Interviewer: The target is UDP-glucose 4-epimerase from rosids, possibly just one domain: MASPSQKILVTGGAGFIGTHTVVQLLNDGYNVTIIDNFDNSVMEAVDRVRELVGSNLSPNLEFTEGDLRNKDDLEKLFSQTTFDAVIHFAGLKAVAESVANPRRYFDNNLVGTINLYEVMSKYNCKKINFSG

The starting minibinder is: MSLKELIRSSLKVLYEKAKISDDLPELESIYFQVLPVMQRDINGEATDADYRKAEELLERAKGA

The predicted pose of the binder on its target:
């Protein structure tokens, strides 16, 4: 049977694979928050998710502007919302930058993962899935 | 050291090595092997094998 309404944080951008995961979560009855910056592709992906799930499920999706490299953005979010789980897209999904600028991509992922680990521990969020 | 401290130390060492190391593929390999251990630690599913793996990964990171 479907789970009760749980709240899932999705981090690390909303590429095509991330979009599919968010749609599946919404269809399964979860509430989803995406934290990401205002990248062109991120906002387009959010809009597409809202179109795919329709007006009844679209309100269950929230977008919060934030940067995982800024720990305060994560602190603010976790202080305001209790998340039942996090799905962190950890970067193997062949984002073009990971091929063109692998060291910069690696460094950015690493800082974000460190911050996420610390904040999840502080706020007692005990469920994560690393997708990638 | 606790498993959590081993994981945190590994990630911090990787962060410092990413600035100077010539062997980015090794750093990436270590990072992606830390993630499953970290997932099991957060989820309360870590085993003694995960602890030993975390010790190994920390030493690999220091040597990279």
């Amino acid at each position: 049977m479907a789970s009760p309404s749980q709240k899932i944080l999705v981090t690390g951008g909303a590429g095509f694979i991330g979009t599919h995961t968010v749609v599946q979560l919404l269809n399964d009855g979860y509430n989803v928050t995406i934290i990401d910056n205002f990248d062109n592709s991120v906002m387009e992906a959010v809009d597409r998710v809202r179109e795919l799930v329709g007006s009844n499920l679209s309100p269950n999706l929230e977008f919060t502007e934030g940067d995982l490299r800024n720990k305060d953005d994560l602190e603010k979010l976790f202080s305001q919302t209790t998340f039942d789980a996090v799905i962190h897209f950890a970067g193997l999904k062949a984002v073009a930058e990971s091929v063109a600028n692998p060291r910069r991509y690696f460094d950015n992922n690493l800082v974000g993962t460190i911050n996420l680990y610390e904040v999840m521990s502080k706020y007692n969020c005990k469920k994560i899935n690393f997708s990638g | 050291m606790s498993l959590k401290e081993l994981i945190r130390s590994s990630l911090k060492v990787l962060y410092e090595k990413a600035k100077i190391s010539d062997d980015l593929p090794e750093l990436e390999s270590i990072y992606f092997q830390v993630l499953p251990v970290m997932q099991r630690d957060i989820n309360g599913e870590a085993t003694d094998a995960d602890y030993r793996k975390a010790e190994e990964l920390l030493e690999r990171a220091k040597g990279a």

Where do they meet?

Designer: Binder helices 1 and 2 cover a helical target surface running from P102 to S121, and helix 2 also reaches the strand from K127 to F130. Residues numbered 90 and above are the target's; the rest are the binder's. Every structure and binding outcome here is computed rather than measured. Each trial is compared with the baseline, the best design so far.

Interviewer: Is the variant with A18V, L35Q and Q39E predicted to bind better?

Designer: No, worse. On helix 1, V18 adds contact with D107. On helix 2, Q35 gains a hydrogen bond to the G91 backbone, and E39 keeps glutamine's contacts. Both still lie against F130, so added polarity beside that ring may be the cost.

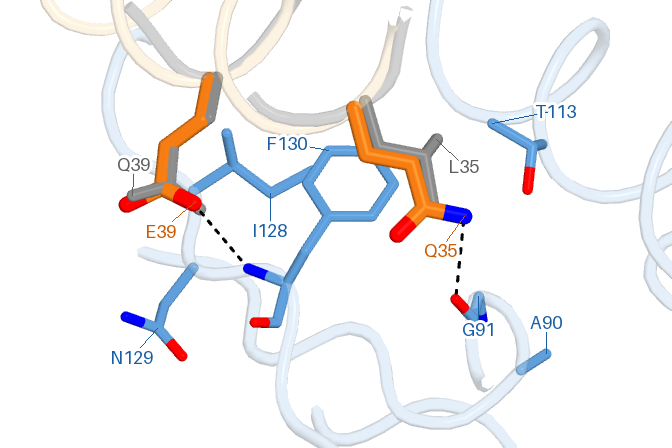
Q39E and L35Q near target G91, I128 and F130, with old side chains gray, new ones orange and target residues blue. The close-ups each come from a single predicted structure, whose polar contacts are dashed; the discussion ignores those that don't recur across predictions.

Interviewer: Weaker or stronger with S21D and Y31S?

Designer: Much weaker, by prediction. D21, in the loop, trades a backbone hydrogen bond to R103 for a salt bridge. On helix 2, Y31 packs against F106, L110 and T113 and hydrogen-bonds to T113, whereas serine only bonds to Y105. Losing the ring probably outweighs the new polar contacts.

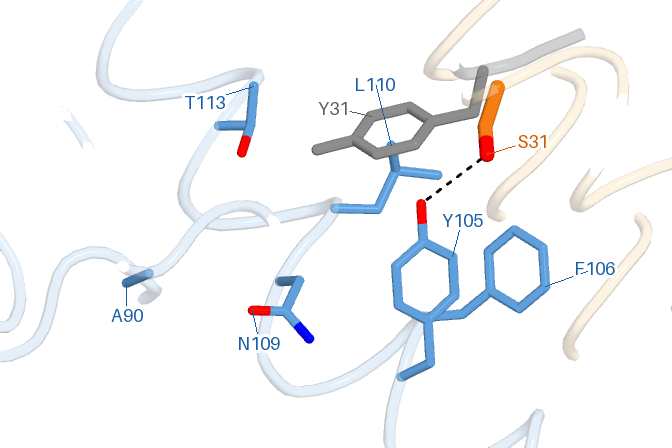
Y31S with target Y105, F106, L110 and T113.

Interviewer: Do L14F, S21Y and L24I make binding tighter or looser?

Designer: Far looser in the model. On helix 1, F14 only grazes L110, where leucine sits snugly. Y21 loses the hydrogen bond to R103, and I24, on helix 2, also leaves R103. Any of these losses could matter.

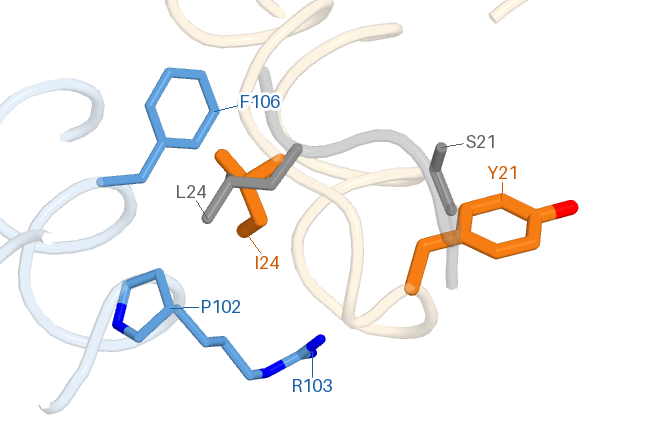
L24I and S21Y with target P102, R103 and F106.

Interviewer: Are L14F, L35A and N43S bad news for binding?

Designer: Yes, it is predicted to suffer badly. F14 again hardly reaches L110, and A35 offers F130 only a methyl group. Late in helix 2, S43 loses asparagine's hydrogen bond to the I128 backbone, and Q39's bond to F130 disappears too. The hold on the strand seems to loosen.

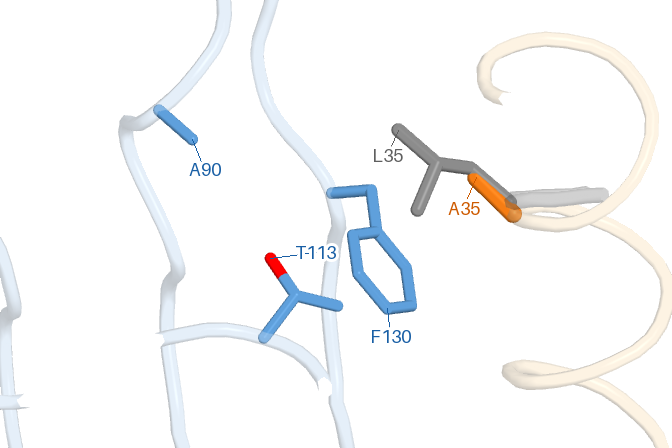
L35A with target A90, T113 and F130.

Interviewer: Is a binder with K4R, L11M and L27I predicted to be better?

Designer: No, comparable. On helix 1, R4 rests on Y117 as lysine does, and flexible, hydrophobic M11 keeps L110 and I114 while adding T113. On helix 2, I27 loses F106, as does the unchanged Y31, with little apparent net cost.

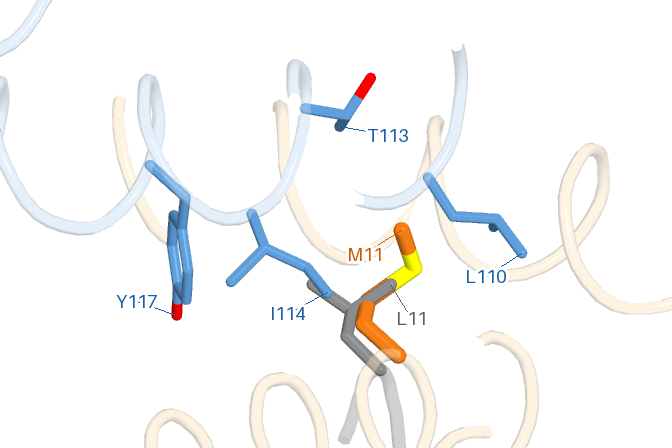
L11M with target L110, T113 and I114.

Interviewer: Stronger or weaker with I20R, L24P and I42T?

Designer: Weaker, the model says. Position 20, ending helix 1, only brushes R103 either way. P24 gives up leucine's contacts with P102, R103 and F106, and proline may disturb helix 2. Further along, the smaller, more polar T42 loses Y117 and K127. Reduced packing at both ends of that helix is a plausible cause.

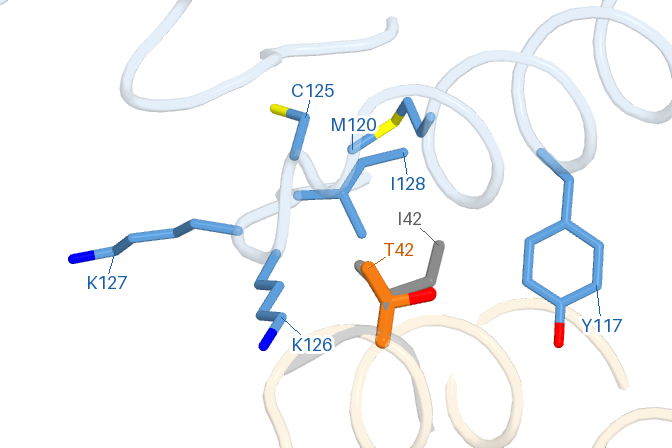
I42T with target Y117, K126, K127 and I128.

Interviewer: How tightly does the R8M and L27I variant bind?

Designer: About as tightly as the baseline, by prediction. On helix 1, R8 scarcely meets Y117, while M8 packs against Y117 and E118. I27 again loses F106. Either both changes are minor or they offset each other.

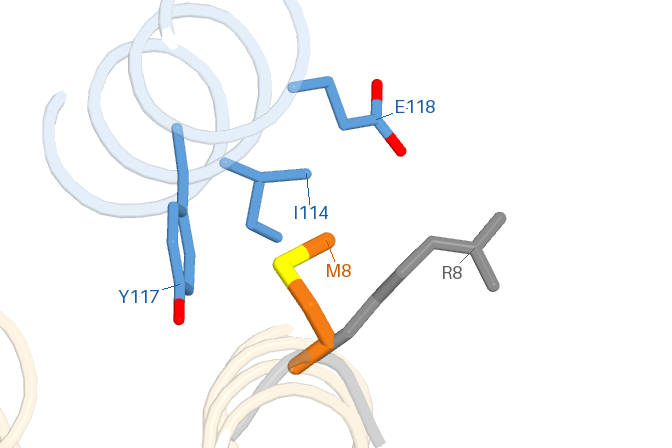
R8M with target I114, Y117 and E118.

Interviewer: Do L14A and F32V hurt?

Designer: Yes, predicted binding drops sharply. A14 no longer reaches L110, and V32, on helix 2, loses phenylalanine's contact with L92. Binder residues 15, 18 and 24 shed contacts too, suggesting that the smaller side chains unsettle the surrounding fit.

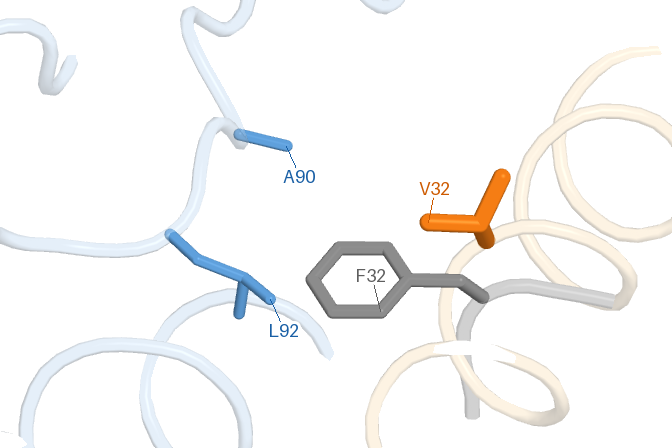
F32V with target A90 and L92.

Interviewer: Are Y31W, F32L and M38Q predicted to improve binding?

Designer: No, they make it far worse. W31 spreads onto A90, L92 and N109 but loses T113 and its hydrogen bond. L32 leaves L92, and polar Q38, also on helix 2, loses methionine's packing on T113. The broader ring apparently cannot compensate, and may itself crowd the site. The starting design remains the baseline.

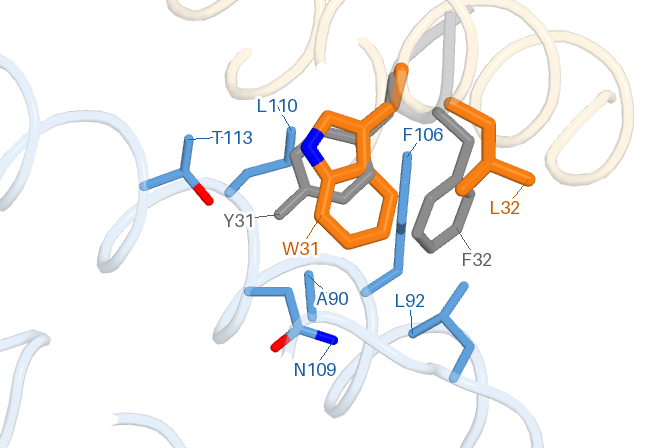
Y31W and F32L with target A90, L92, F106, N109, L110 and T113.

Interviewer: Weaker or stronger with A18V, L24I and D41Y?

Designer: Stronger in the model, so all three carry forward. V18 keeps its backbone bond to R103 and packing on F106, and adds D107. I24 retains R103 and F106 but leaves P102. On helix 2, Y41 replaces a hydrogen bond to Y117 with packing, while K4 gains bonds to Y117 and S121. Extra nonpolar surface may help, though A18V and L24I also appear in losing trials and no substitution is isolated.

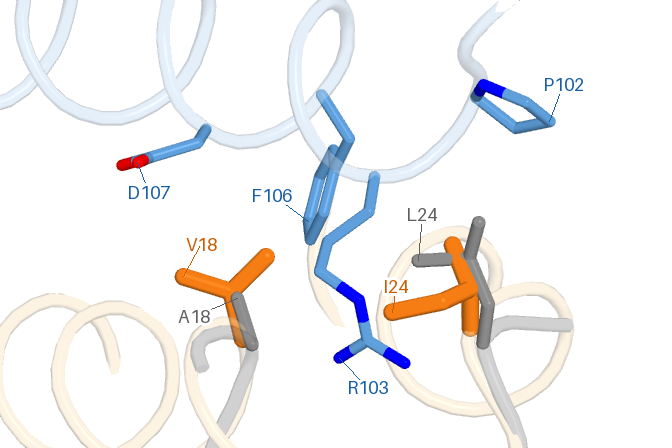
A18V and L24I with target P102, R103, F106 and D107.

Interviewer: Tighter or looser than that baseline with L14F and Q39M?

Designer: Much looser, as predicted by the model. F14 does pack against L110 here, but K4 and I7 lose hold of Y117, perhaps because the ring displaces helix 1. M39 packs along the strand yet lacks the amide to hydrogen-bond to the F130 backbone.

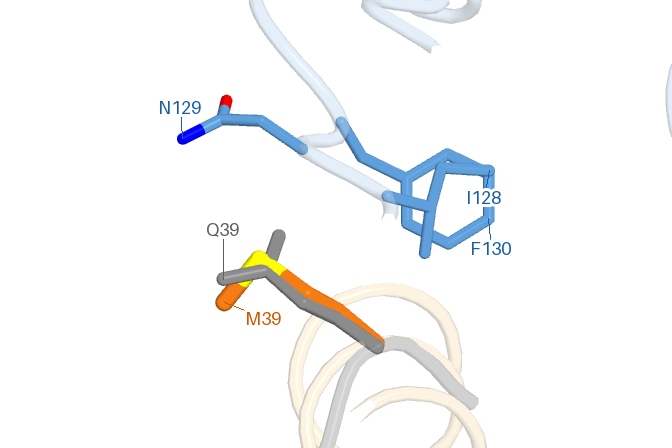
Q39M with target I128, N129 and F130.

Interviewer: Are Y15R and R60M bad news?

Designer: No, predicted binding rises, and both join the baseline. On helix 1, R15 keeps tyrosine's packing on V111 and I114, adds L110 and forms a salt bridge with D107. Arginine suits a hydrophobic patch edged by an acid, having a long aliphatic stem and a charged tip. Position 60, on helix 3, makes no steady target contact either way, so R15 is the likelier contributor.

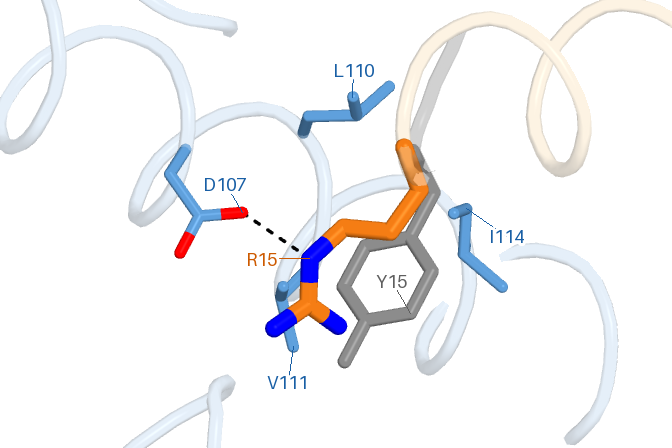
Y15R with target D107, L110, V111 and I114.

Interviewer: Is the L11Y and L35F variant predicted to be the better binder?

Designer: No, far worse. Both rings keep leucine's contacts, with Y11 adding T113 and F35 adding A90. However, K12 loses a salt bridge to E118, and M38 leaves T113. The extra bulk may push neighbouring residues out of place.

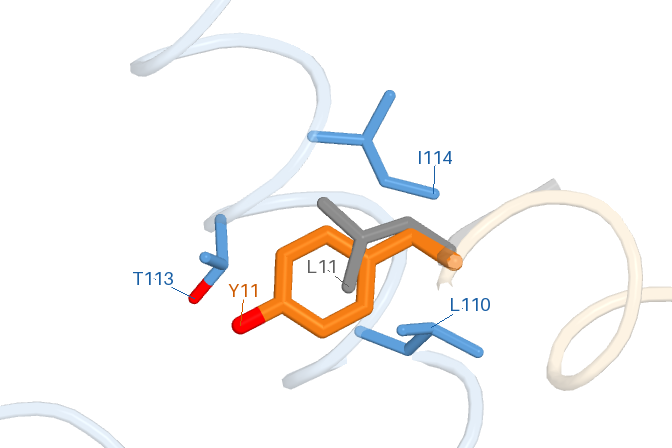
L11Y with target L110, T113 and I114.

Interviewer: Stronger or weaker with I24Y, M38Y and Q39H?

Designer: Predicted to be much weaker. The model cannot place this binder reliably, so there are no trustworthy new contacts to explain it. In the baseline, I24 meets R103 and F106, M38 sits against T113, Y117 and F130, and Q39 bonds to the strand. Rings may not fit those spaces.

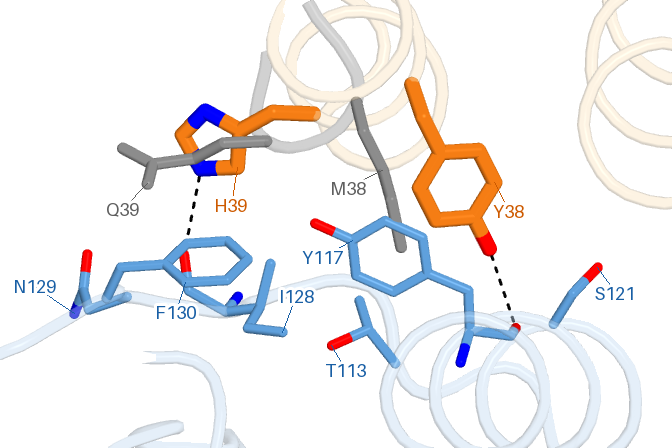
Q39H and M38Y with target T113, Y117, I128 and F130.

Interviewer: Do L11I and E45R tighten or loosen binding?

Designer: Neither, in the prediction. I11, the same size as leucine, keeps L110 and I114. In the loop after helix 2, E45 only skims K127 and R45 makes no steady contact, so charge there seems unimportant.

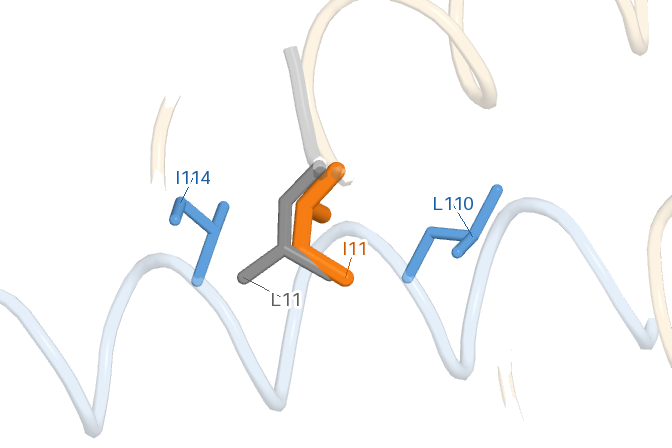
L11I with target L110 and I114.

Interviewer: Do L11A and L35E spell trouble?

Designer: Yes, modelled binding falls steeply. A11 keeps I114 but loses L110, as does the neighbouring L14, and the K12 salt bridge goes. E35 still meets F130 but puts a charge against its ring. Both substitutions probably weaken hydrophobic packing.

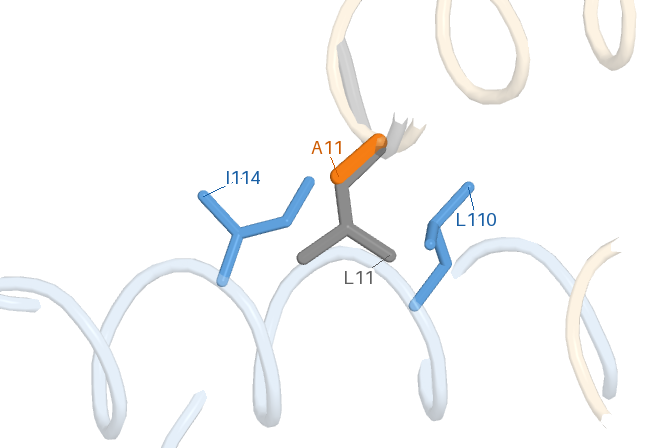
L11A with target L110 and I114.

Interviewer: Which design is best overall?

Designer: The one carrying Y15R, A18V, L24I, D41Y and R60M. It is predicted to bind far better than the start, with a confidently modelled interface: MSLKELIRSSLKVLREKVKISDDIPELESIYFQVLPVMQRYINGEATDADYRKAEELLEMAKGA

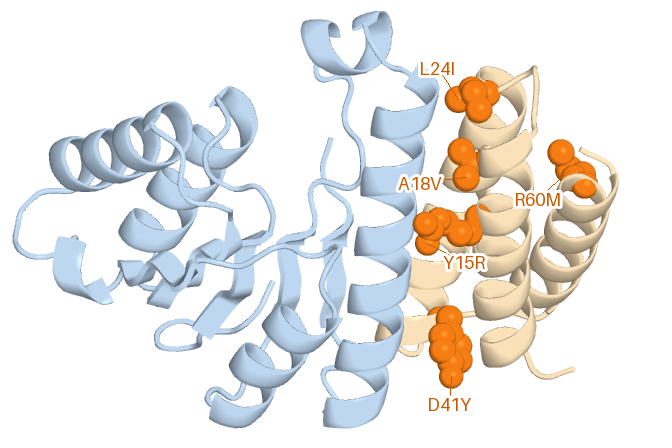
The final complex, with the target pale blue, the binder pale orange and side chains that differ from the start as orange spheres.

Interviewer: What does this target want from a binder?

Designer: The predictions favor well-fitted hydrophobic side chains over target F106, L110, I114, Y117 and F130. That means leucine, isoleucine or methionine at binder position 11, leucine at 14 and 35, methionine at 38 and isoleucine at 42, with V18, I24 and Y41 in support. Y31 supplies both a ring and a hydroxyl for T113.

Around that core, they favor R15 pairing with D107, basic residues at 8 and 12 facing E118, and the amides of Q39 and N43 bonding to the strand backbone.

They disfavor rings or alanine at 11, 14 and 35, polar residues at 35, shrinking 31 or 32, and proline at 24. Because substitutions always come in groups, these preferences are inferences, and added contacts alone do not ensure better predicted binding.